The surface this binder covers is a patch of strands and loops, where aromatic and aliphatic side chains lie among polar and charged ones. It belongs to PqiC, a membrane integrity-associated transporter subunit from Undibacterium. The structures and binding effects described here all come from computer prediction, not from experiments.

The target sequence: MFSILSADFPKNVSSRHLRQTMFGLLTLFAVISISACSSNPTPVKQQFDLGPVVAAQIKQVTPAPASLRFVLADIQASTALDSQAMLYRLQYDNAQQLKAYAYARWSMPPAQLIQQRIKQQVSAAGGLVLQRNQASADIPLLQLELDEFSQVFSSVSNSHVQLNMRALMSKAGKVLRHRQFQIQLPAGNDAAAGAHAMQQAVDQLILELQQDILQLN

The starting design, a 90-residue minibinder: SLEEIRRRVVRRLPRILERLERNVPHYRFKAAGVPIIVIIDDDILKVYDAKTKKYLFSMSVEEAMKEYREWLASGEEDEEDEDEDEGERR

Here is the predicted structure of the unmutated complex.
């Protein structure tokens, strides 16, 4: 009959040795785990944004910069578009199936890319995008909803980007203009070419938005 | 035949995977005289007739890799198929 109950509970020595042993084991386990993670690297994902604003895009709005002032509400997007995933469709397979590139991603979700791009282009054109808490009766409010932001392959040799947005422009609580944008531009057949074409589509949309806002004067 | 096309796809697997890792979402070549498109969806190879868009067959990437390694070990001759689209896209 083996009796261990009474003799082997020295309070201070057992606690100190147990913690030191447990800490040593946890440290060793953590080191092993770190090494295991680094031994099988995954391919690095390429990150894309809409690139720098170029001078040619600015010239088309220059004549009336003082009246290019508006509040931009946060751009709304569906859950499918609320991620860094770079999305595409293989229309020749299933046009209803939305896929993500395995090794490419946006630097931020598309709605945020577009919102940042609007601020950059408007500022470069001499205008001003105001915050929502700066809204007033004499300043237009622009509300945008992003419906499509994807590359579409009609065949292995043909792709385009699809940018669909709805814009609501209001002033003093009255809707002044409602626009639907469906912009489709040819693209090359990989993620980088898709990103390049999408930048062009977004810039085309922003130029039209700026012109619409100037007409609200 | 579909079985011959399937074997040709398996023997091309390293090129198919390399293309997909470069963010090209499909791979096109002539397999046994038939132009086909190969895609990968959730570790499944899906193969289509490039002209008719008709679905031909699918197989798991894991099964394809296993069969590729068995083919290499067998020493069987590599058959050449024409790549129709590898450089065509820009």
């Amino acid at each position: 009959m083996f009796s261990i109950l009474s003799a082997d509970f020295p309070k201070n020595v057992s606690s100190r040795h147990l913690r030191q042993t447990m800490f040593g084991l946890l440290t060793l386990f953590a080191v092993i785990s770190i090494s295991a993670c680094s031994s099988n690297p995954t391919p690095v994902k390429q990150q894309f944004d809409l690139g720098p604003v170029v001078a040619a895009q600015i010239k088309q709005v220059t004549p009336a910069p003082a009246s290019l002032r508006f509040v931009l509400a946060d751009i709304q997007a569906s859950t499918a578009l609320d991620s860094q995933a770079m999305l595409y469709r293989l229309q020749y397979d299933n046009a209803q199936q939305l896929k993500a590139y395995a090794y490419a991603r946006w630097s931020m979700p598309p709605a945020q890319l577009i919102q940042q791009r609007i601020k950059q282009q408007v500022s470069a054109a001499g205008g001003l995008v105001l915050q929502r808490n700066q809204a007033s009766a004499d300043i237009p409010l622009l509300q945008l909803e992003l419906d499509e932001f994807s590359q579409v392959f009609s065949s292995v040799s043909n792709s385009h980007v699809q940018l669909n947005m709805r814009a609501l422009m209001s002033k003093a609580g009255k809707v002044l203009r409602h626009r639907q944008f469906q912009i489709q531009l040819p693209a090359g057949n990989d993620a980088a070419a898709g990103a390049h074409a999408m930048q062009q589509a977004v810039d085309q949309l922003i130029l039209e938005l700026q012109q619409d806002i100037l007409q609200l004067n | 035949s579909l079985e011959e096309i399937r074997r040709r796809v398996v023997r091309r697997l390293p090129r198919i995977l390399e293309r997909l890792e470069r963010n090209v979402p499909h791979y096109r070549f002539k397999a046994a005289g038939v132009p086909i498109i190969v895609i990968i969806d959730d570790d499944i190879l899906k193969v289509y007739d490039a002209k008719t868009k008709k679905y031909l067959f699918s197989m798991s990437v894991e099964e394809a890799m296993k069969e590729y390694r068995e083919w290499l070990a067998s020493g069987e001759e590599d058959e050449e198929d024409e790549d129709e689209d590898e450089g065509e896209r820009r």

The binder meets the target mainly through the end of its first helix, the loop that follows, and its strands. Each step makes one or two swaps in the parent sequence, meaning the best design so far, and is judged against it.

What happens with N23L in that loop and D41E in the second strand?

Prediction: The variant is predicted to bind worse, and the parent stays. The binder's N23 hydrogen bonds to the target's Q46 and to the backbone of Y103, while its own backbone bonds to that of A191. The binder's D41 reaches the target's Q97 and forms a salt bridge with K99. Leucine has no side-chain hydrogen bonds to offer, and glutamate holds its charge farther out. Either could matter, but the variant cannot be placed reliably, so its contacts are unknown.

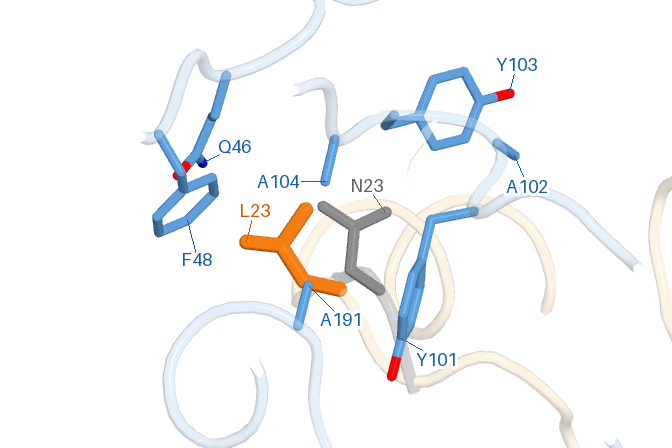
N23L near the target's Q46, Y103 and A191, with the old side chain gray, the new one orange and target residues blue. Here and below, any dashes link polar atoms that lie close in one sampled model; the text counts only contacts that most of the models share.

How about N23P, together with I37L in the second strand?

Prediction: A large predicted loss, so neither swap is kept. Proline lacks both asparagine's side-chain amide and a backbone NH, which could undo the hydrogen bonding at position 23. Leucine also reshapes the side chain that rests against the target's Y92 and V156. With no dependable model of the complex, these effects cannot be separated.

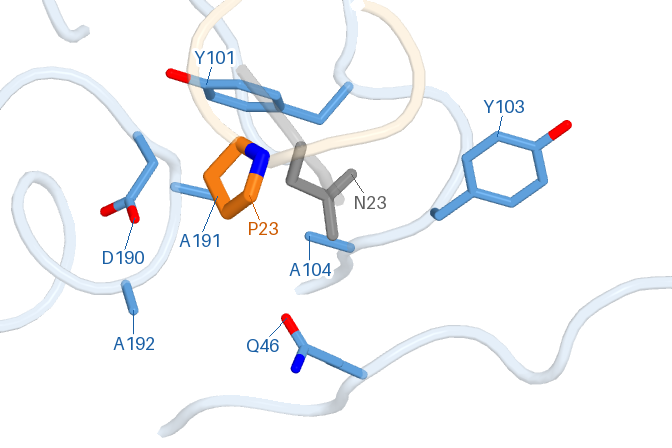
N23P laid onto the earlier design's pose, near the target's Q46, Y103 and A191.

What does L20Y do in the first helix?

Prediction: It comes out ahead in the prediction and becomes the parent. Leucine only grazes the target's Y103, whereas tyrosine lies against both A102 and Y103. The broad ring probably covers surface that leucine leaves open.

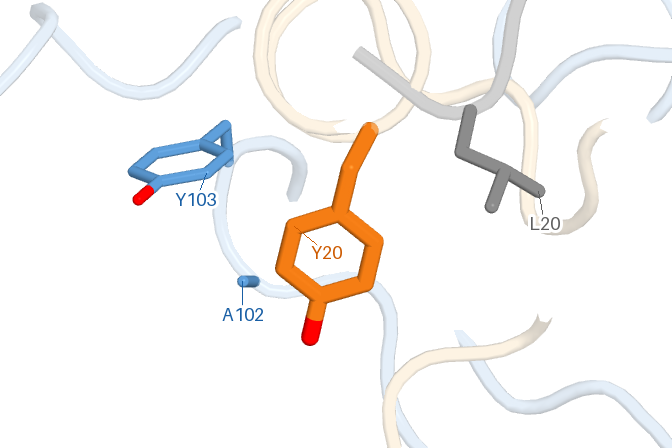
L20Y beside the target's A102 and Y103.

What follows from E21R in the first helix and N23G in the loop?

Prediction: The modelled interaction gets much weaker, and the pair is dropped. In the parent, the binder's E21 touches the target's P43 and Y103. Arginine reverses its charge, while glycine removes the side chain at 23 and loosens the backbone. The variant's placement is again uncertain. Three losing variants now share the removal of N23, which suggests it is an anchor, although each carries a second swap.

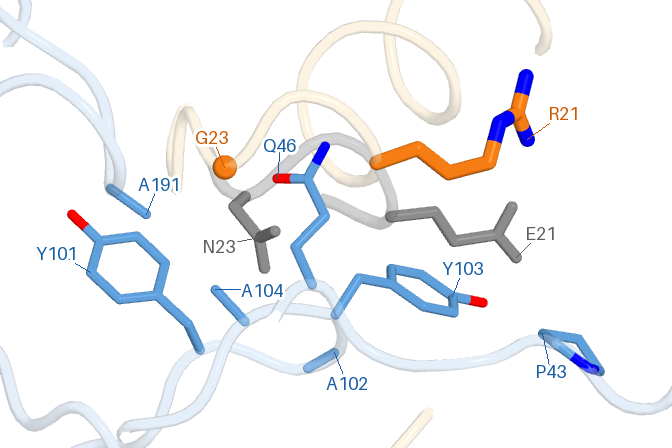
E21R and N23G near the target's P43, Q46, Y103 and A191.

Does D83E, in the binder's acidic tail, make a difference?

Prediction: Predicted affinity is about the same, and D83 stays. Neither residue has a lasting contact with the target, and the charge is unchanged.

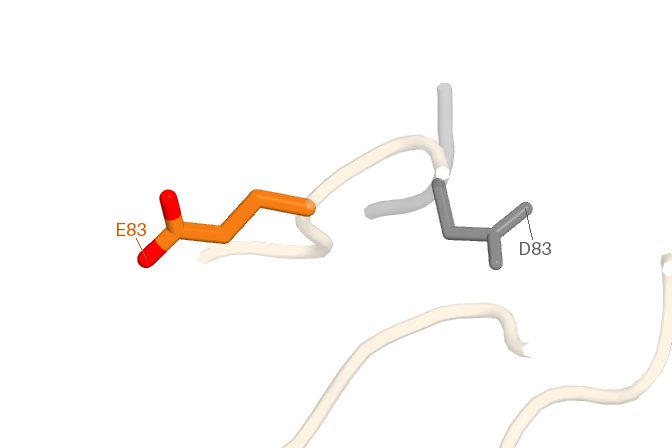
D83E, with no target residue close enough to be drawn.

What about Y20H in the first helix?

Prediction: The variant finishes level in the prediction, so the parent keeps Y20. Histidine still lies against the target's Y103 but gives up A102. Since both rings do similarly well, the advantage over leucine probably comes from a flat face meeting Y103, with A102 mattering less.

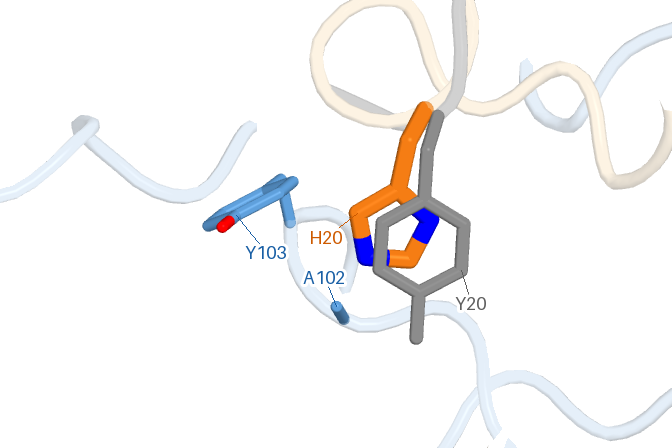
Y20H beside the target's A102 and Y103.

How do H26N and K53Y, in two separate loops, fare together?

Prediction: This design is predicted to bind better, and both swaps carry forward. At binder position 26, asparagine retains histidine's hydrogen bond to the target's Y92 and its contact with V156. It loses the contact with F153 and the bond to the V156 backbone. At 53, tyrosine takes over lysine's place against Y92. A ring may suit that aromatic neighbour better than a flexible, charged chain does, but the gain belongs to the pair.

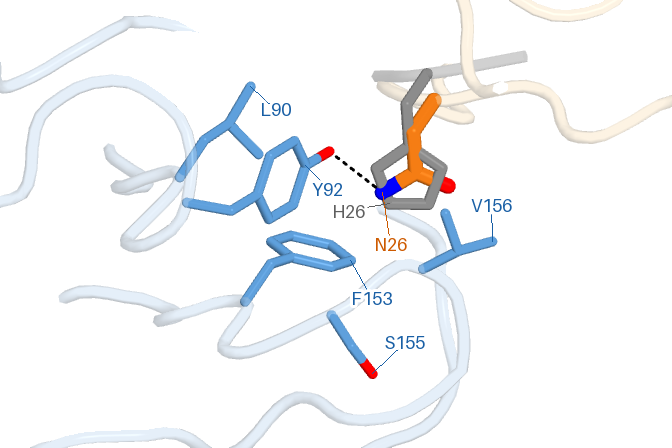
H26N near the target's Y92, F153 and V156.

What comes of N26A in the loop with Y48L in the third strand?

Prediction: Predicted affinity is much higher, making this the new parent. Alanine at 26 still touches the target's V156 but cannot hydrogen bond to Y92. Leucine at 48 gives up tyrosine's hydrogen bond to the target's D93, yet stays against that residue and now meets Y92 too. The binder also shifts on the target. Closer nonpolar packing around Y92 may outweigh the lost bonds, since exposed polar groups can bond to water just as readily.

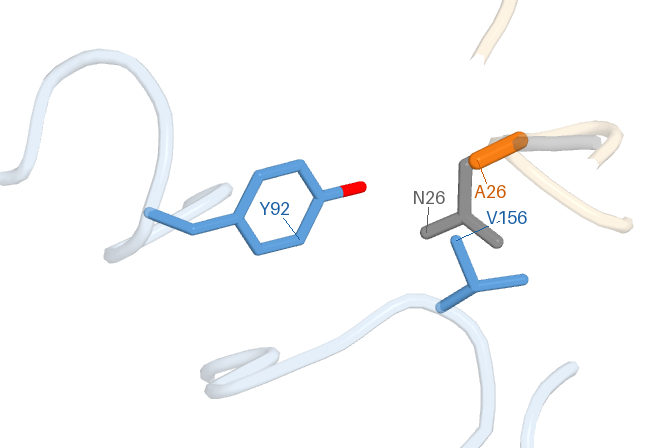
N26A near the target's Y92 and V156, with the old binder laid onto the new pose.

What if the loop takes V24I and A26N?

Prediction: There is no clear predicted change, and the parent stands. Isoleucine, like valine, only skims the target's N189 and D190. Asparagine restores the hydrogen bond to the target's Y92, while the binder shifts and its D41 loses the salt bridge to the target's K99. Bringing N26 back at no evident cost hints that Y48L supplies much of the previous step's gain.

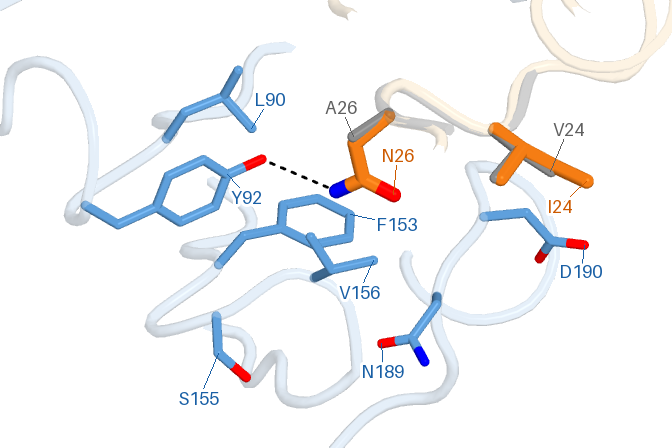
V24I and A26N near the target's Y92, V156, N189 and D190.

And A26N paired with R28A in the first strand?

Prediction: The modelled interaction is about as strong as before, and neither swap is adopted. The binder's N26 again bonds to the target's Y92, while alanine at 28 keeps little of arginine's contact with V156. In the shifted pose, the binder's P25 gains contact with the target's L90, and the D41 salt bridge is lost. The long arginine seems dispensable here, though gains and losses could be cancelling.

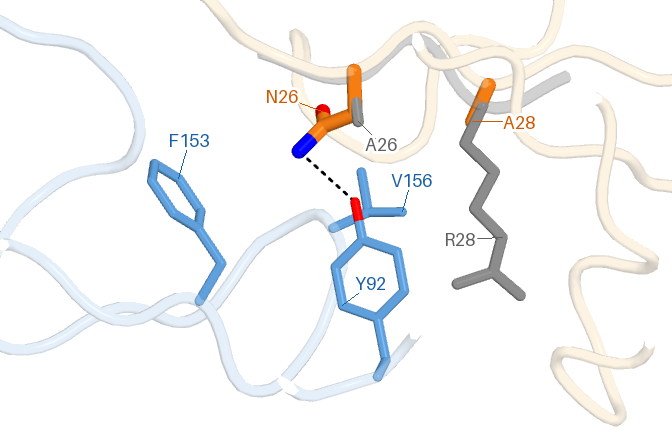
A26N and R28A near the target's Y92, F153 and V156.

What is the effect of E21A in the first helix and E88V in the tail?

Prediction: Predicted binding holds roughly steady, so the parent is unchanged. Alanine at 21 keeps contact with the target's Y103 and also touches P43. Valine at 88 loses glutamate's hydrogen bond and contact with the target's S157. The pose moves, and the binder's D41 again parts from the target's K99. Neither glutamate looks essential.

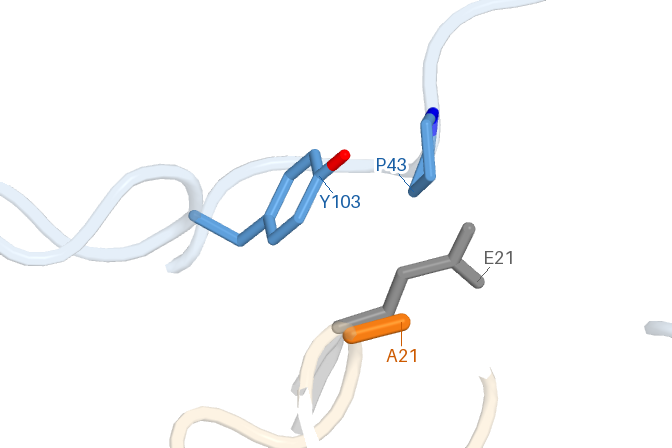
E21A near the target's P43 and Y103, with the old binder laid onto the new pose.

Do L72V and A73E, in the second helix, change the picture?

Prediction: They give neither a predicted gain nor a loss, and are left behind. The binder shifts, but neither position holds a consistent target contact before or after, which probably explains the indifference.

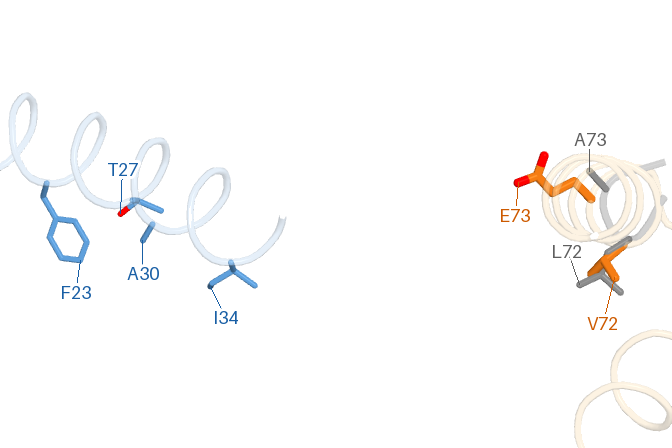
L72V and A73E, with the target's F23, T27, A30 and I34.

What does V24I do on its own?

Prediction: It ties with the parent in the prediction, and V24 remains. Despite a shift in pose, the extra carbon leaves the residue only brushing the target's N189 and D190, a polar edge with little to offer it. This also suggests that A26N is close to neutral in the earlier pairing with V24I.

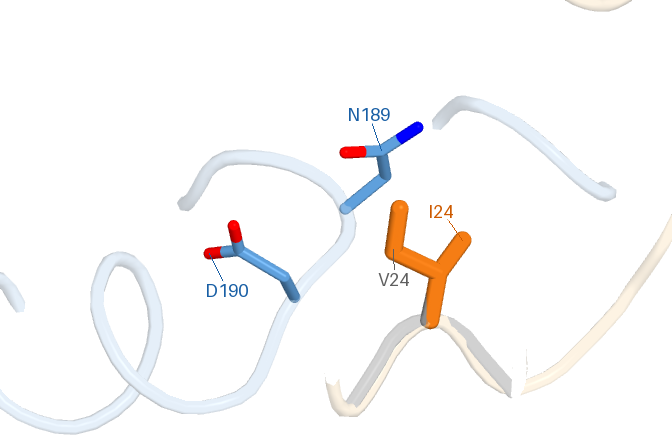
V24I beside the target's N189 and D190.

How does the design respond to P25L in the loop and E88P in the tail?

Prediction: It comes out behind in the prediction, and both swaps are discarded. Leucine at 25 meets the same target rings as proline: Y88, Y101 and F153. However, the binder moves, and its N23 loses the backbone bond to the target's A191. Its R28 leaves the target's V156 and its I37 leaves Y92, although its Y53 gains contact with S155 and a bond to the V156 backbone.

Proline at 88 loses the target's S157, but so does valine in a variant with no predicted penalty. The likelier cause is therefore P25L, as proline's rigid ring may hold the loop in shape, though the swap is not tested alone.

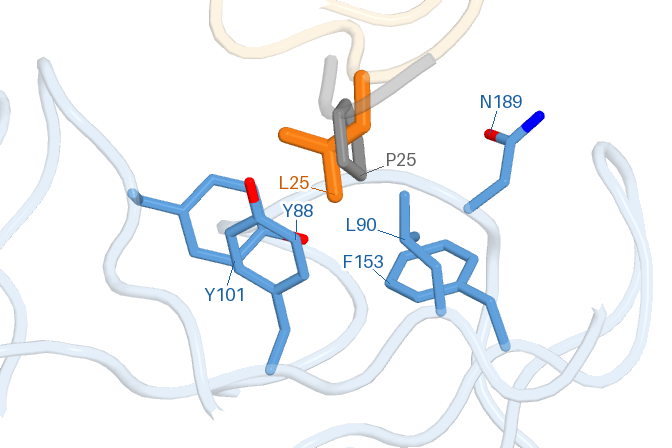
P25L among the target's Y88, Y101 and F153.

What happens with Y20L in the first helix and A26L in the loop?

Prediction: The modelled interaction becomes far weaker, so the parent is retained. Leucine at 20 loses the target's A102 and hardly reaches Y103, reversing an earlier predicted gain. Leucine at 26 touches the target's V156 as alanine does, but its bulk may contribute to a shift in pose. That shift brings the binder's K46 against the target's D93, and its Y53 to S155 and the V156 backbone, without rescuing the design. Losing the ring at 20 probably explains part of the drop, and the contacts do not settle the share of A26L.

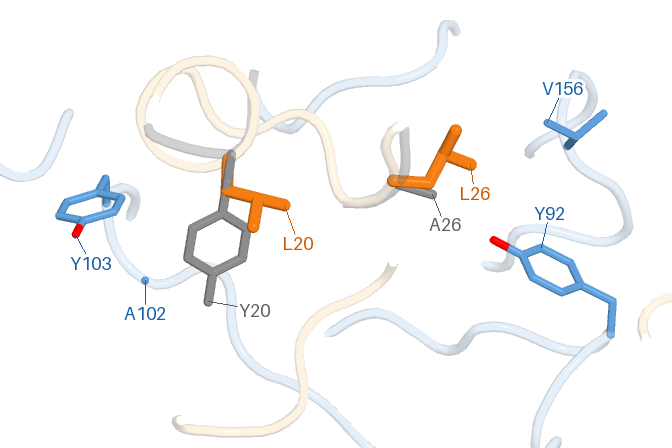
Y20L and A26L near the target's Y92, A102, Y103 and V156.

The best design overall is the parent from step 8. It differs from the start by L20Y, H26A, Y48L and K53Y, is predicted to bind far better, and has a confidently modelled interface.

Its sequence: SLEEIRRRVVRRLPRILERYERNVPAYRFKAAGVPIIVIIDDDILKVLDAKTYKYLFSMSVEEAMKEYREWLASGEEDEEDEDEDEGERR

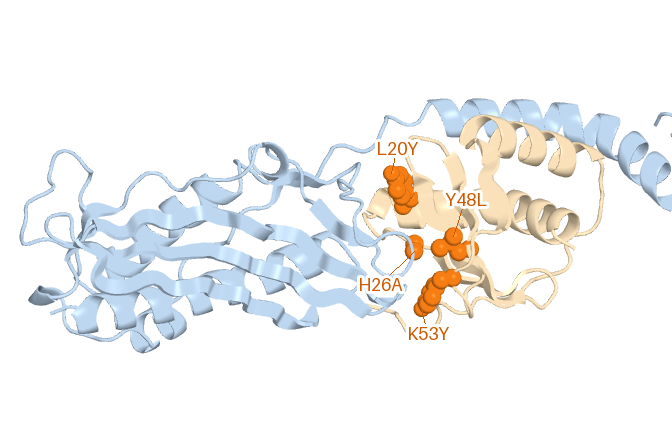
The whole final complex, with the target pale blue, the binder pale orange and the side chains that differ from the start as orange spheres.

On this target, the predictions favor a well-shaped loop flanked by aromatic and nonpolar contacts. The loop appears to need asparagine at binder position 23, bonding to the target's Q46 and the backbone around Y103 and A191, and proline at 25, set against the target's Y88, Y101 and F153. Position 20 does best with a ring, tyrosine or histidine, against the target's Y103.

Around the target's Y92, the favored design gathers I37, L48 and Y53, with I39 nearby against the target's L90 and D93. Binder position 26 accepts alanine or asparagine beside the target's V156, so a hydrogen bond there seems optional. The binder's K46 and D41 form salt bridges with the target's D93 and K99 respectively, though D41 also sits near the like charge of D93, and its bridge can lapse with no predicted cost.

The predictions argue against replacing N23 or P25, or putting leucine at 20 or 26, although only position 20 has single swaps behind that advice. The swaps tried at 24, in the second helix and in the tail offer no predicted benefit.